# Side-chain replacements in a nanobody against a Clostridium perfringens phage transglycosylase

The starting design was a 121-residue nanobody (VHH) that could not be placed with confidence on its target, a phage transglycosylase from Clostridium perfringens. All structures and binding changes here came from computational modelling rather than measurement.

Target sequence: MKVNCDECKKDFEMEVKVEKINTDVERTYFICPNCSKEYTSVLTNERIRNEQTLMRKYVKEFENTDSIGRKLLLSKKIKNLSEKIAKDIAWLKEKNNY

Starting design: EVQLVESGGGLVQPGGSLTLSCAASGWGVNFFYDAWYRQAPGKKRELVAGIIGRIVEIYMDSVKGRFTISRDNAKNSVYLQMNSLRAEDTAVYYCTALQYLFLTPLFLSYWGQGTLVTVSS

The two are predicted to dock like this:
Amino acid sequence: MKVNCDECKKDFEMEVKVEKINTDVERTYFICPNCSKEYTSVLTNERIRNEQTLMRKYVKEFENTDSIGRKLLLSKKIKNLSEKIAKDIAWLKEKNNY
Amino acid sequence: EVQLVESGGGLVQPGGSLTLSCAASGWGVNFFYDAWYRQAPGKKRELVAGIIGRIVEIYMDSVKGRFTISRDNAKNSVYLQMNSLRAEDTAVYYCTALQYLFLTPLFLSYWGQGTLVTVSS
Repeated sequence: MKVNCDECKKDFEMEVKVEKINTDVERTYFICPNCSKEYTSVLTNERIRNEQTLMRKYVKEFENTDSIGRKLLLSKKIKNLSEKIAKDIAWLKEKNNY
Repeated sequence: EVQLVESGGGLVQPGGSLTLSCAASGWGVNFFYDAWYRQAPGKKRELVAGIIGRIVEIYMDSVKGRFTISRDNAKNSVYLQMNSLRAEDTAVYYCTALQYLFLTPLFLSYWGQGTLVTVSS
């Protein structure tokens, strides 16, 4: 995916990087290769990664169905899971002083 | 960097109306889930309204029939039309967006800085 660096104004291909903080916690980020500005996106643990995997499944099902009834059901699941992911990420960020 | 900027808050009398705007800029602003949350003093942040997959609108019960969420894809903007405002609607309103990046583990959540809505006589 191409992005424009807001620090040096050069375009680059985003390459997602994963760093293990400890045995459970990972940090996902990317860096501008031209000026080394870091774009930190999220800390995750096993619970959050499982929630993200489930969200990828729900989003794929939402996009692939033509049924409005199925889309409405998935929308409720997506909304609820989004709130849970946001809460769990916020808790993990606070716990790790990020 | 992706930025979300809210505008349109202010002081309004009970029964009045306001339109909140949330403009998105930056890379990859094609979002899957857009929403408005609010936080009143001393209370937890709560969902007000959301749009999933640019099609499905959801609302908390207390705002159904009074608030309408909408999206202008050409302007990368999300709106909250608030009608029949009540004192209980007084809060800081935040827009948020969820960017889902296929082929990566990234779910990116962005939040604006908030816009204050005060409903008072």

Numbering is sequential along each chain, not by antibody convention. Every replacement was in the binder, and each candidate was compared with its parent, the best design at that point.

## F32I

My read on F32I was a probable loss in predicted affinity. Neither this CDR1 candidate nor its parent had a reliable pose, so contacts could not explain the result. F32 stayed.

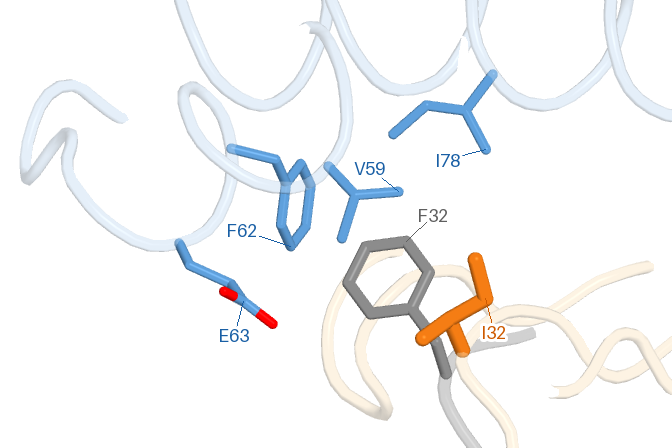
F32I beside target V59, F62, E63 and I78, with the old side chain gray, the new one orange and target residues blue. Each close-up shows one of several predicted models, with close polar atoms joined by dashes; a bond that most other predictions lack is treated as absent in the text.

## S109Y

For binding to the target, S109Y was predicted to be beneficial. The binder now took a credible pose, with Y109 in CDR3 against the target's helical S82 and I85. The ring plausibly covered surface that serine could not reach. This candidate became the parent.

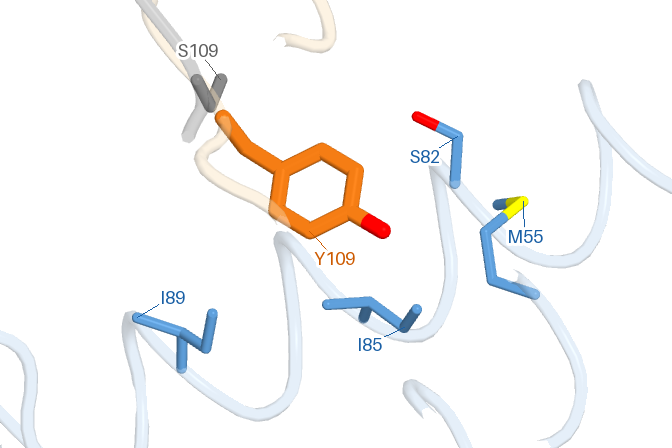
S109Y with target M55, S82, I85 and I89.

## L98H/L101I

Against the parent, L98H/L101I likely tied on modelled binding. In CDR3, position 98 moved from target M55 to S82, while position 101 kept target M1 but left M14. Neighbouring residues gained contacts with target M55, S82 and F30 and lost others with R56, perhaps an even trade. Neither replacement was kept.

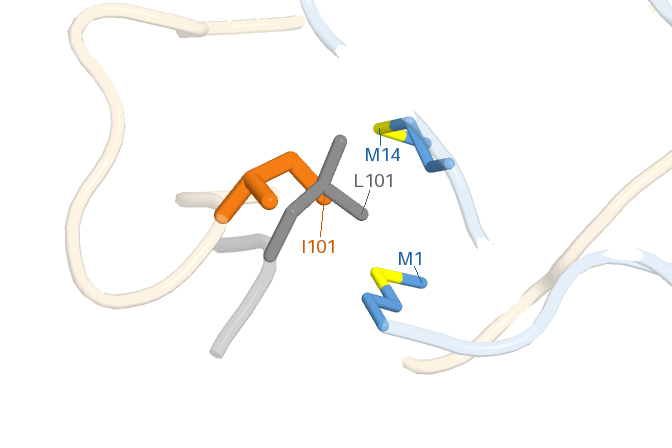
L101I with target M1 and M14.

## Y100N/L108K

Y100N/L108K was computed to bind far more weakly than the parent. In CDR3, Y100 had rested on target V59 and L108 on target T40; afterwards, no dependable pose emerged. Losing nonpolar packing may have been responsible, though the two effects could not be separated.

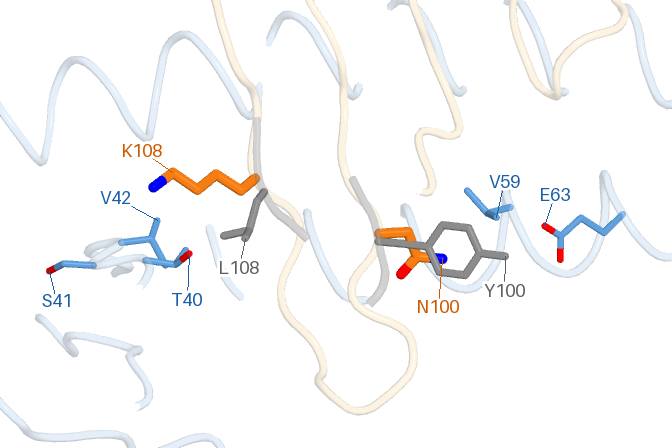
Y100N/L108K with target T40, S41, V42, V59 and E63.

## Y33D

With Y33D, binding was expected to fall sharply relative to the parent. Y33 in CDR1 had lain against target K79 and S82, and without it the placement became uncertain. Despite its complementary charge, aspartate apparently could not replace a ring packed against that lysine.

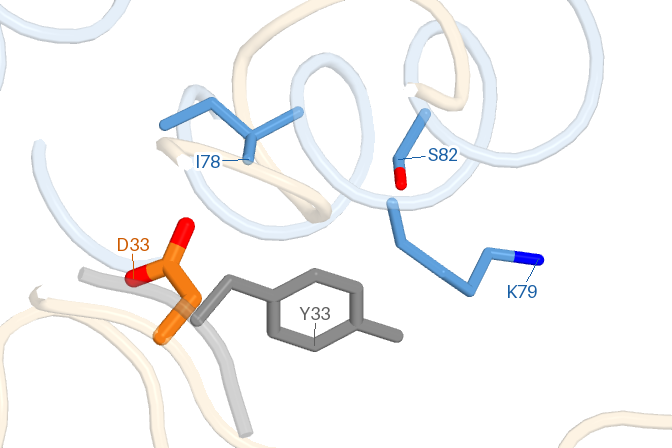
Y33D, laid onto the parent's pose, with target I78, K79 and S82.

## Y100D

I read Y100D as a probable gain in predicted affinity. This CDR3 position exchanged packing on target V59 for a salt bridge to target R56, the likeliest source of the benefit. Nearby, the backbone of binder P105 lost its hydrogen bond to that arginine, while that of F107 gained one to target Q52. Y100D was carried forward.

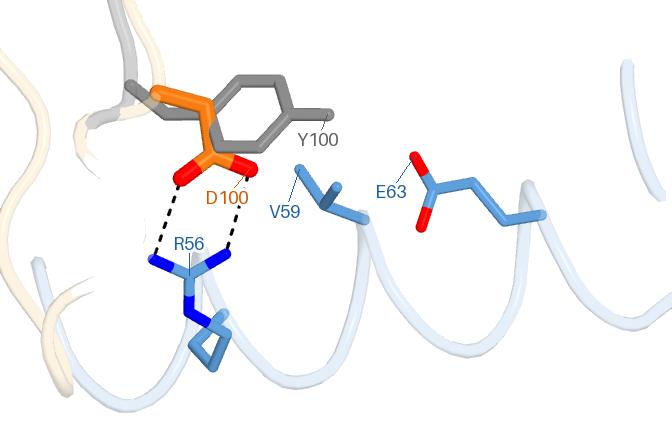
Y100D with target R56, V59 and E63.

## F107L/L108I

F107L/L108I was very harmful to modelled binding. In the parent's CDR3, F107 had spanned target Q52, M55, R56 and V59 along a helix, while L108 met target S41 and V42 on a strand. The candidate had no trustworthy pose. Both side chains remained hydrophobic, suggesting that size or shape mattered at one or both sites.

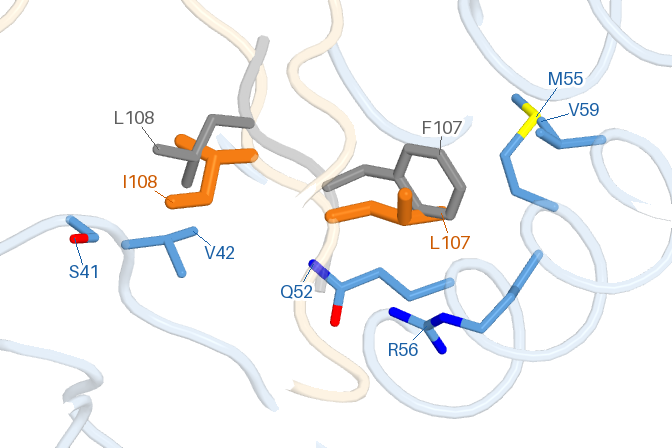
F107L/L108I with target S41, V42, Q52, M55, R56 and V59.

## W27L

Against the parent, W27L likely lost heavily on predicted binding. The CDR1 tryptophan had covered target V3, M14 and F30, whereas the leucine candidate could not be placed reliably. Leucine was probably too small for this broad nonpolar patch.

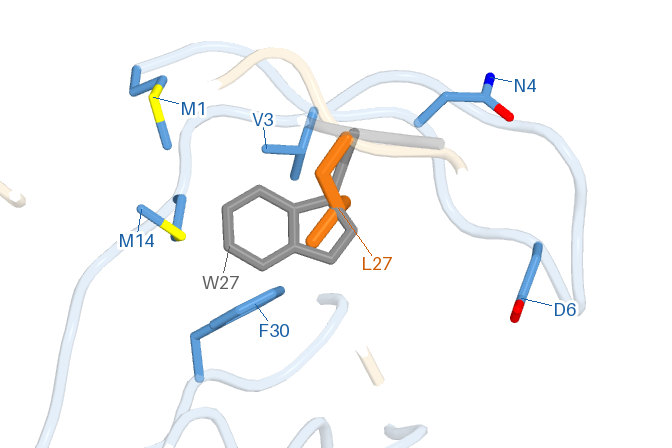
W27L with target M1, V3, N4, D6, M14 and F30.

## L101M

Compared with the parent, L101M gave weaker computed binding. Leucine at this CDR3 site had touched target M1 and M14; methionine kept only M14. A branched side chain may fit better than a flexible one, consistent with the earlier tie involving isoleucine.

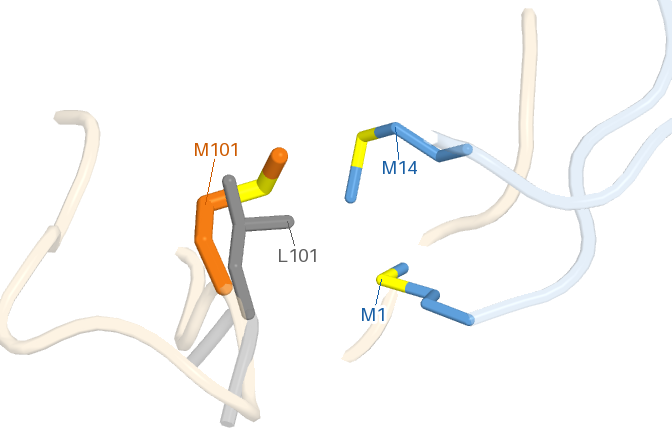
L101M with target M1 and M14.

## V56F

Once V56F was introduced, binding was expected to drop below the parent's. The CDR2 phenylalanine retained valine's contacts with target F62, K71 and S75 and added L72. The contacts did not explain the loss, although the larger ring may have fitted awkwardly.

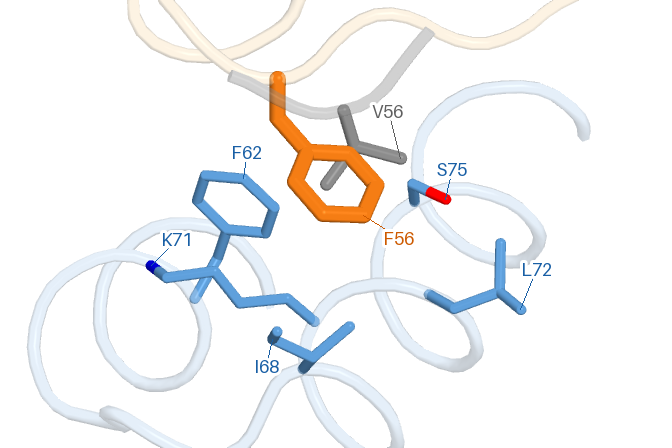
V56F with target F62, I68, K71, L72 and S75.

## G53L

My read on G53L was a large loss in predicted affinity. G53 in CDR2 had only grazed target F62, yet leucine left the pose unresolved. The site may lack room for a side chain, or the loop may need glycine's backbone freedom.

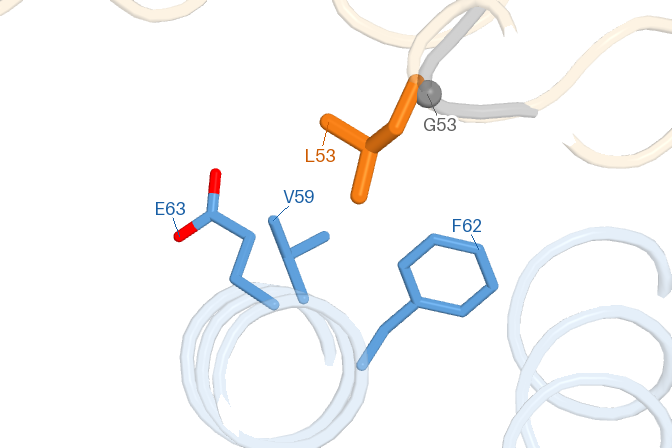
G53L with target V59, F62 and E63.

## P105I

For target binding, P105I was predicted to be harmful. Both side chains merely brushed the target around Q52 and R56, but binder D100 lost its salt bridge, and L101 and L108 lost target M1 and S41, respectively. Although binder F102 gained target M14, the pattern suggested that proline helped hold CDR3 in shape.

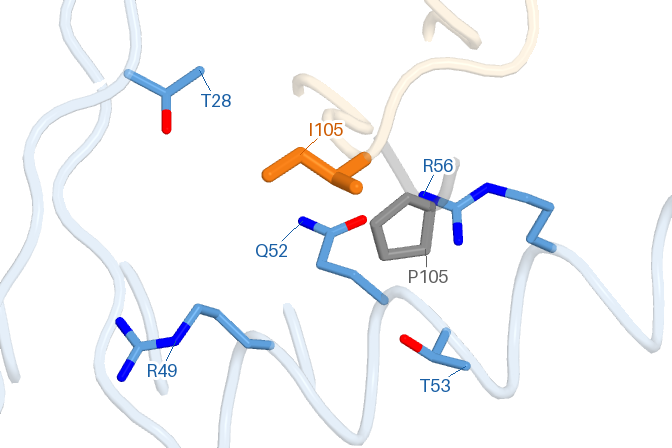
P105I with target T28, R49, Q52, T53 and R56.

## W27F

W27F likely lost to the parent by a wide margin in modelled binding. The smaller CDR1 ring kept target V3 and F30 but missed M14, and binder V56 slipped off target S75. Aromatic character alone seemed insufficient without tryptophan's reach.

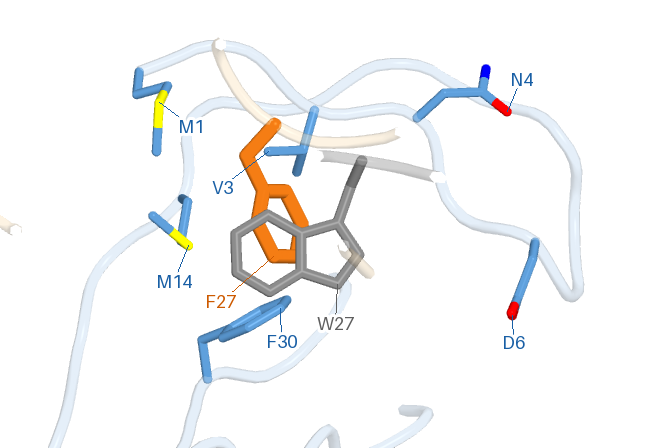
W27F with target M1, V3, N4, D6, M14 and F30.

## I52V/L103D

I52V/L103D was computed to bind more strongly than the parent. In CDR2, valine kept target F62 and S75 and added I78. In CDR3, where L103 had no consistent partner, aspartate hydrogen-bonded to the backbone of target M1. Either gain might have outweighed binder L108 leaving target S41. Both replacements were carried forward.

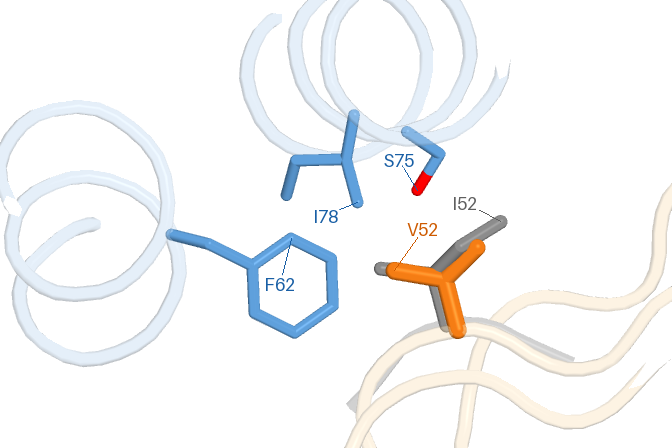
I52V with target F62, S75 and I78.

## F107V

With F107V, binding was expected to decrease steeply from the parent's. Valine preserved the backbone hydrogen bond to target Q52 and packing on M55, but no longer reached R56 or V59. New contacts from binder W27 and L106 did not compensate, suggesting that this helix face needed the full CDR3 ring.

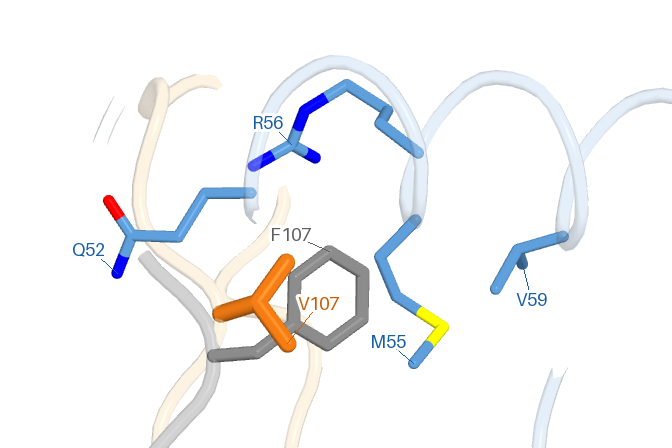
F107V with target Q52, M55, R56 and V59.

## V56E/F102L

I read V56E/F102L as a probable gain in modelled affinity. E56 in CDR2 kept target F62, K71 and L72 but left S75; its charge may have suited the lysine, though no salt bridge appeared. L102 in CDR3 settled against target M1, which phenylalanine had only skimmed. Binder I55 also gained target F62 and K71, and L101 gained target M14. The pair was retained, with neither contribution isolated.

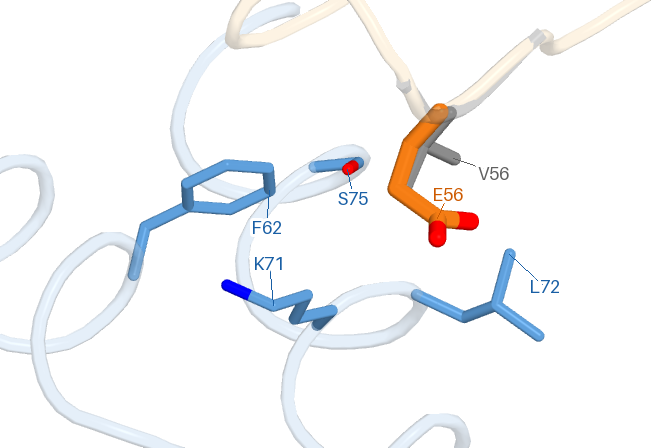
V56E with target F62, K71, L72 and S75.

## L102F/F107Y

L102F/F107Y was highly detrimental to predicted binding. CDR3 contacts changed little: F102 still met target M1, and Y107 kept target M55, R56, V59 and the hydrogen bond to Q52. Farther away, binder W27 lost its backbone hydrogen bonds to target N4 and D6 and its packing on D6. The cost may have been indirect, and could not be assigned to either replacement.

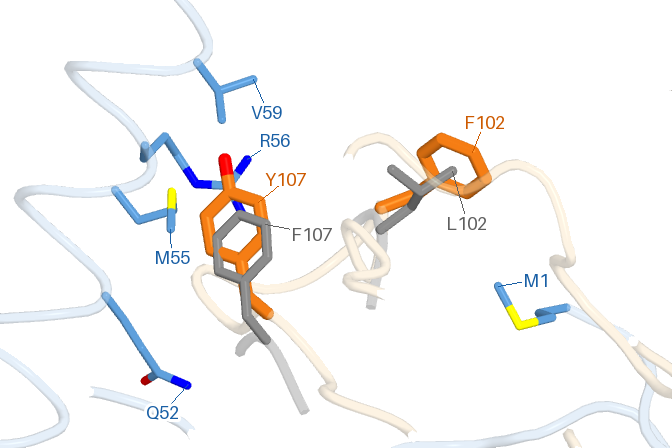
L102F/F107Y with target M1, Q52, M55, R56 and V59.

## W27S

Versus the parent, W27S was far weaker in computed binding. Tryptophan had packed against target V3, D6, F30 and Y39, with backbone hydrogen bonds to N4 and D6. Serine made only a backbone hydrogen bond to target K2, and the binder's N-terminus rearranged. The large ring had probably anchored CDR1 along this strand.

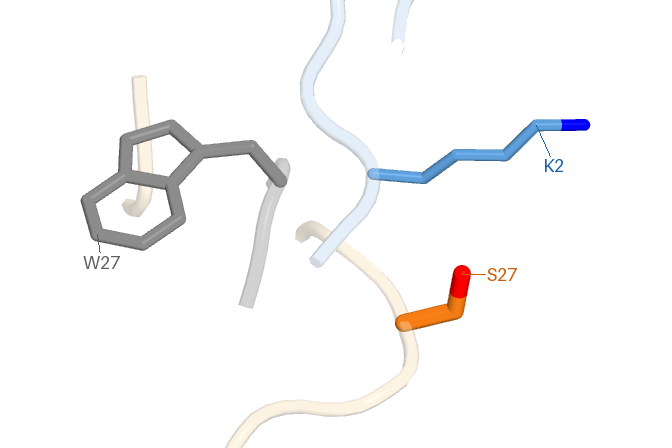
W27S with target K2, the parent laid onto the candidate's pose.

## The design carrying I52V/V56E/Y100D/F102L/L103D/S109Y

The V56E/F102L candidate, with its inherited replacements, ranked best overall. It had a confidently modelled interface and was predicted to bind far better than the start.

Final design: EVQLVESGGGLVQPGGSLTLSCAASGWGVNFFYDAWYRQAPGKKRELVAGIVGRIEEIYMDSVKGRFTISRDNAKNSVYLQMNSLRAEDTAVYYCTALQDLLDTPLFLYYWGQGTLVTVSS

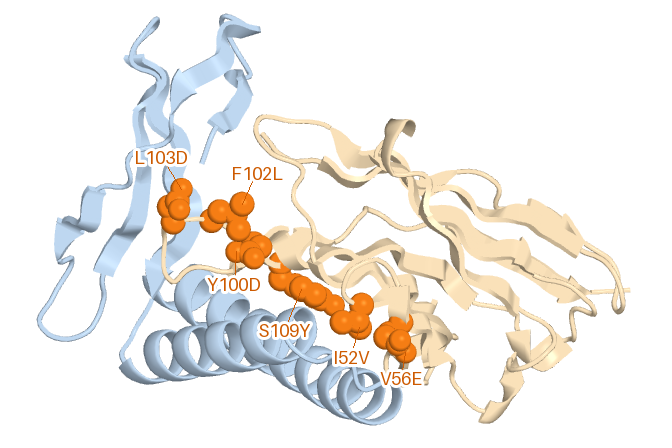
The final complex, target pale blue and binder pale orange, with side chains that differ from the start as orange spheres.

## What this target wants from a binder

The predictions favored three aromatic anchors on the binder: W27 on the patch around target V3 and F30, F107 along target Q52 to V59, and Y33 against target K79 and S82. Binder F32, beside target F62, and Y109, beside target S82, extended the helical coverage.

Acidic residues suited particular sites, most clearly binder D100 opposite target R56. Binder E56 and D103 were supported only in paired replacements, as were V52 and L102, and D103 sat near the like charge of target E13. Elsewhere in the binder, the predictions favored a branched hydrophobic side chain at 101, and G53 and P105, probably for loop shape.

They argued against shrinking the anchors, adding bulk at binder positions 53 or 56, and treating a loop residue as free to change because it hardly contacts the target.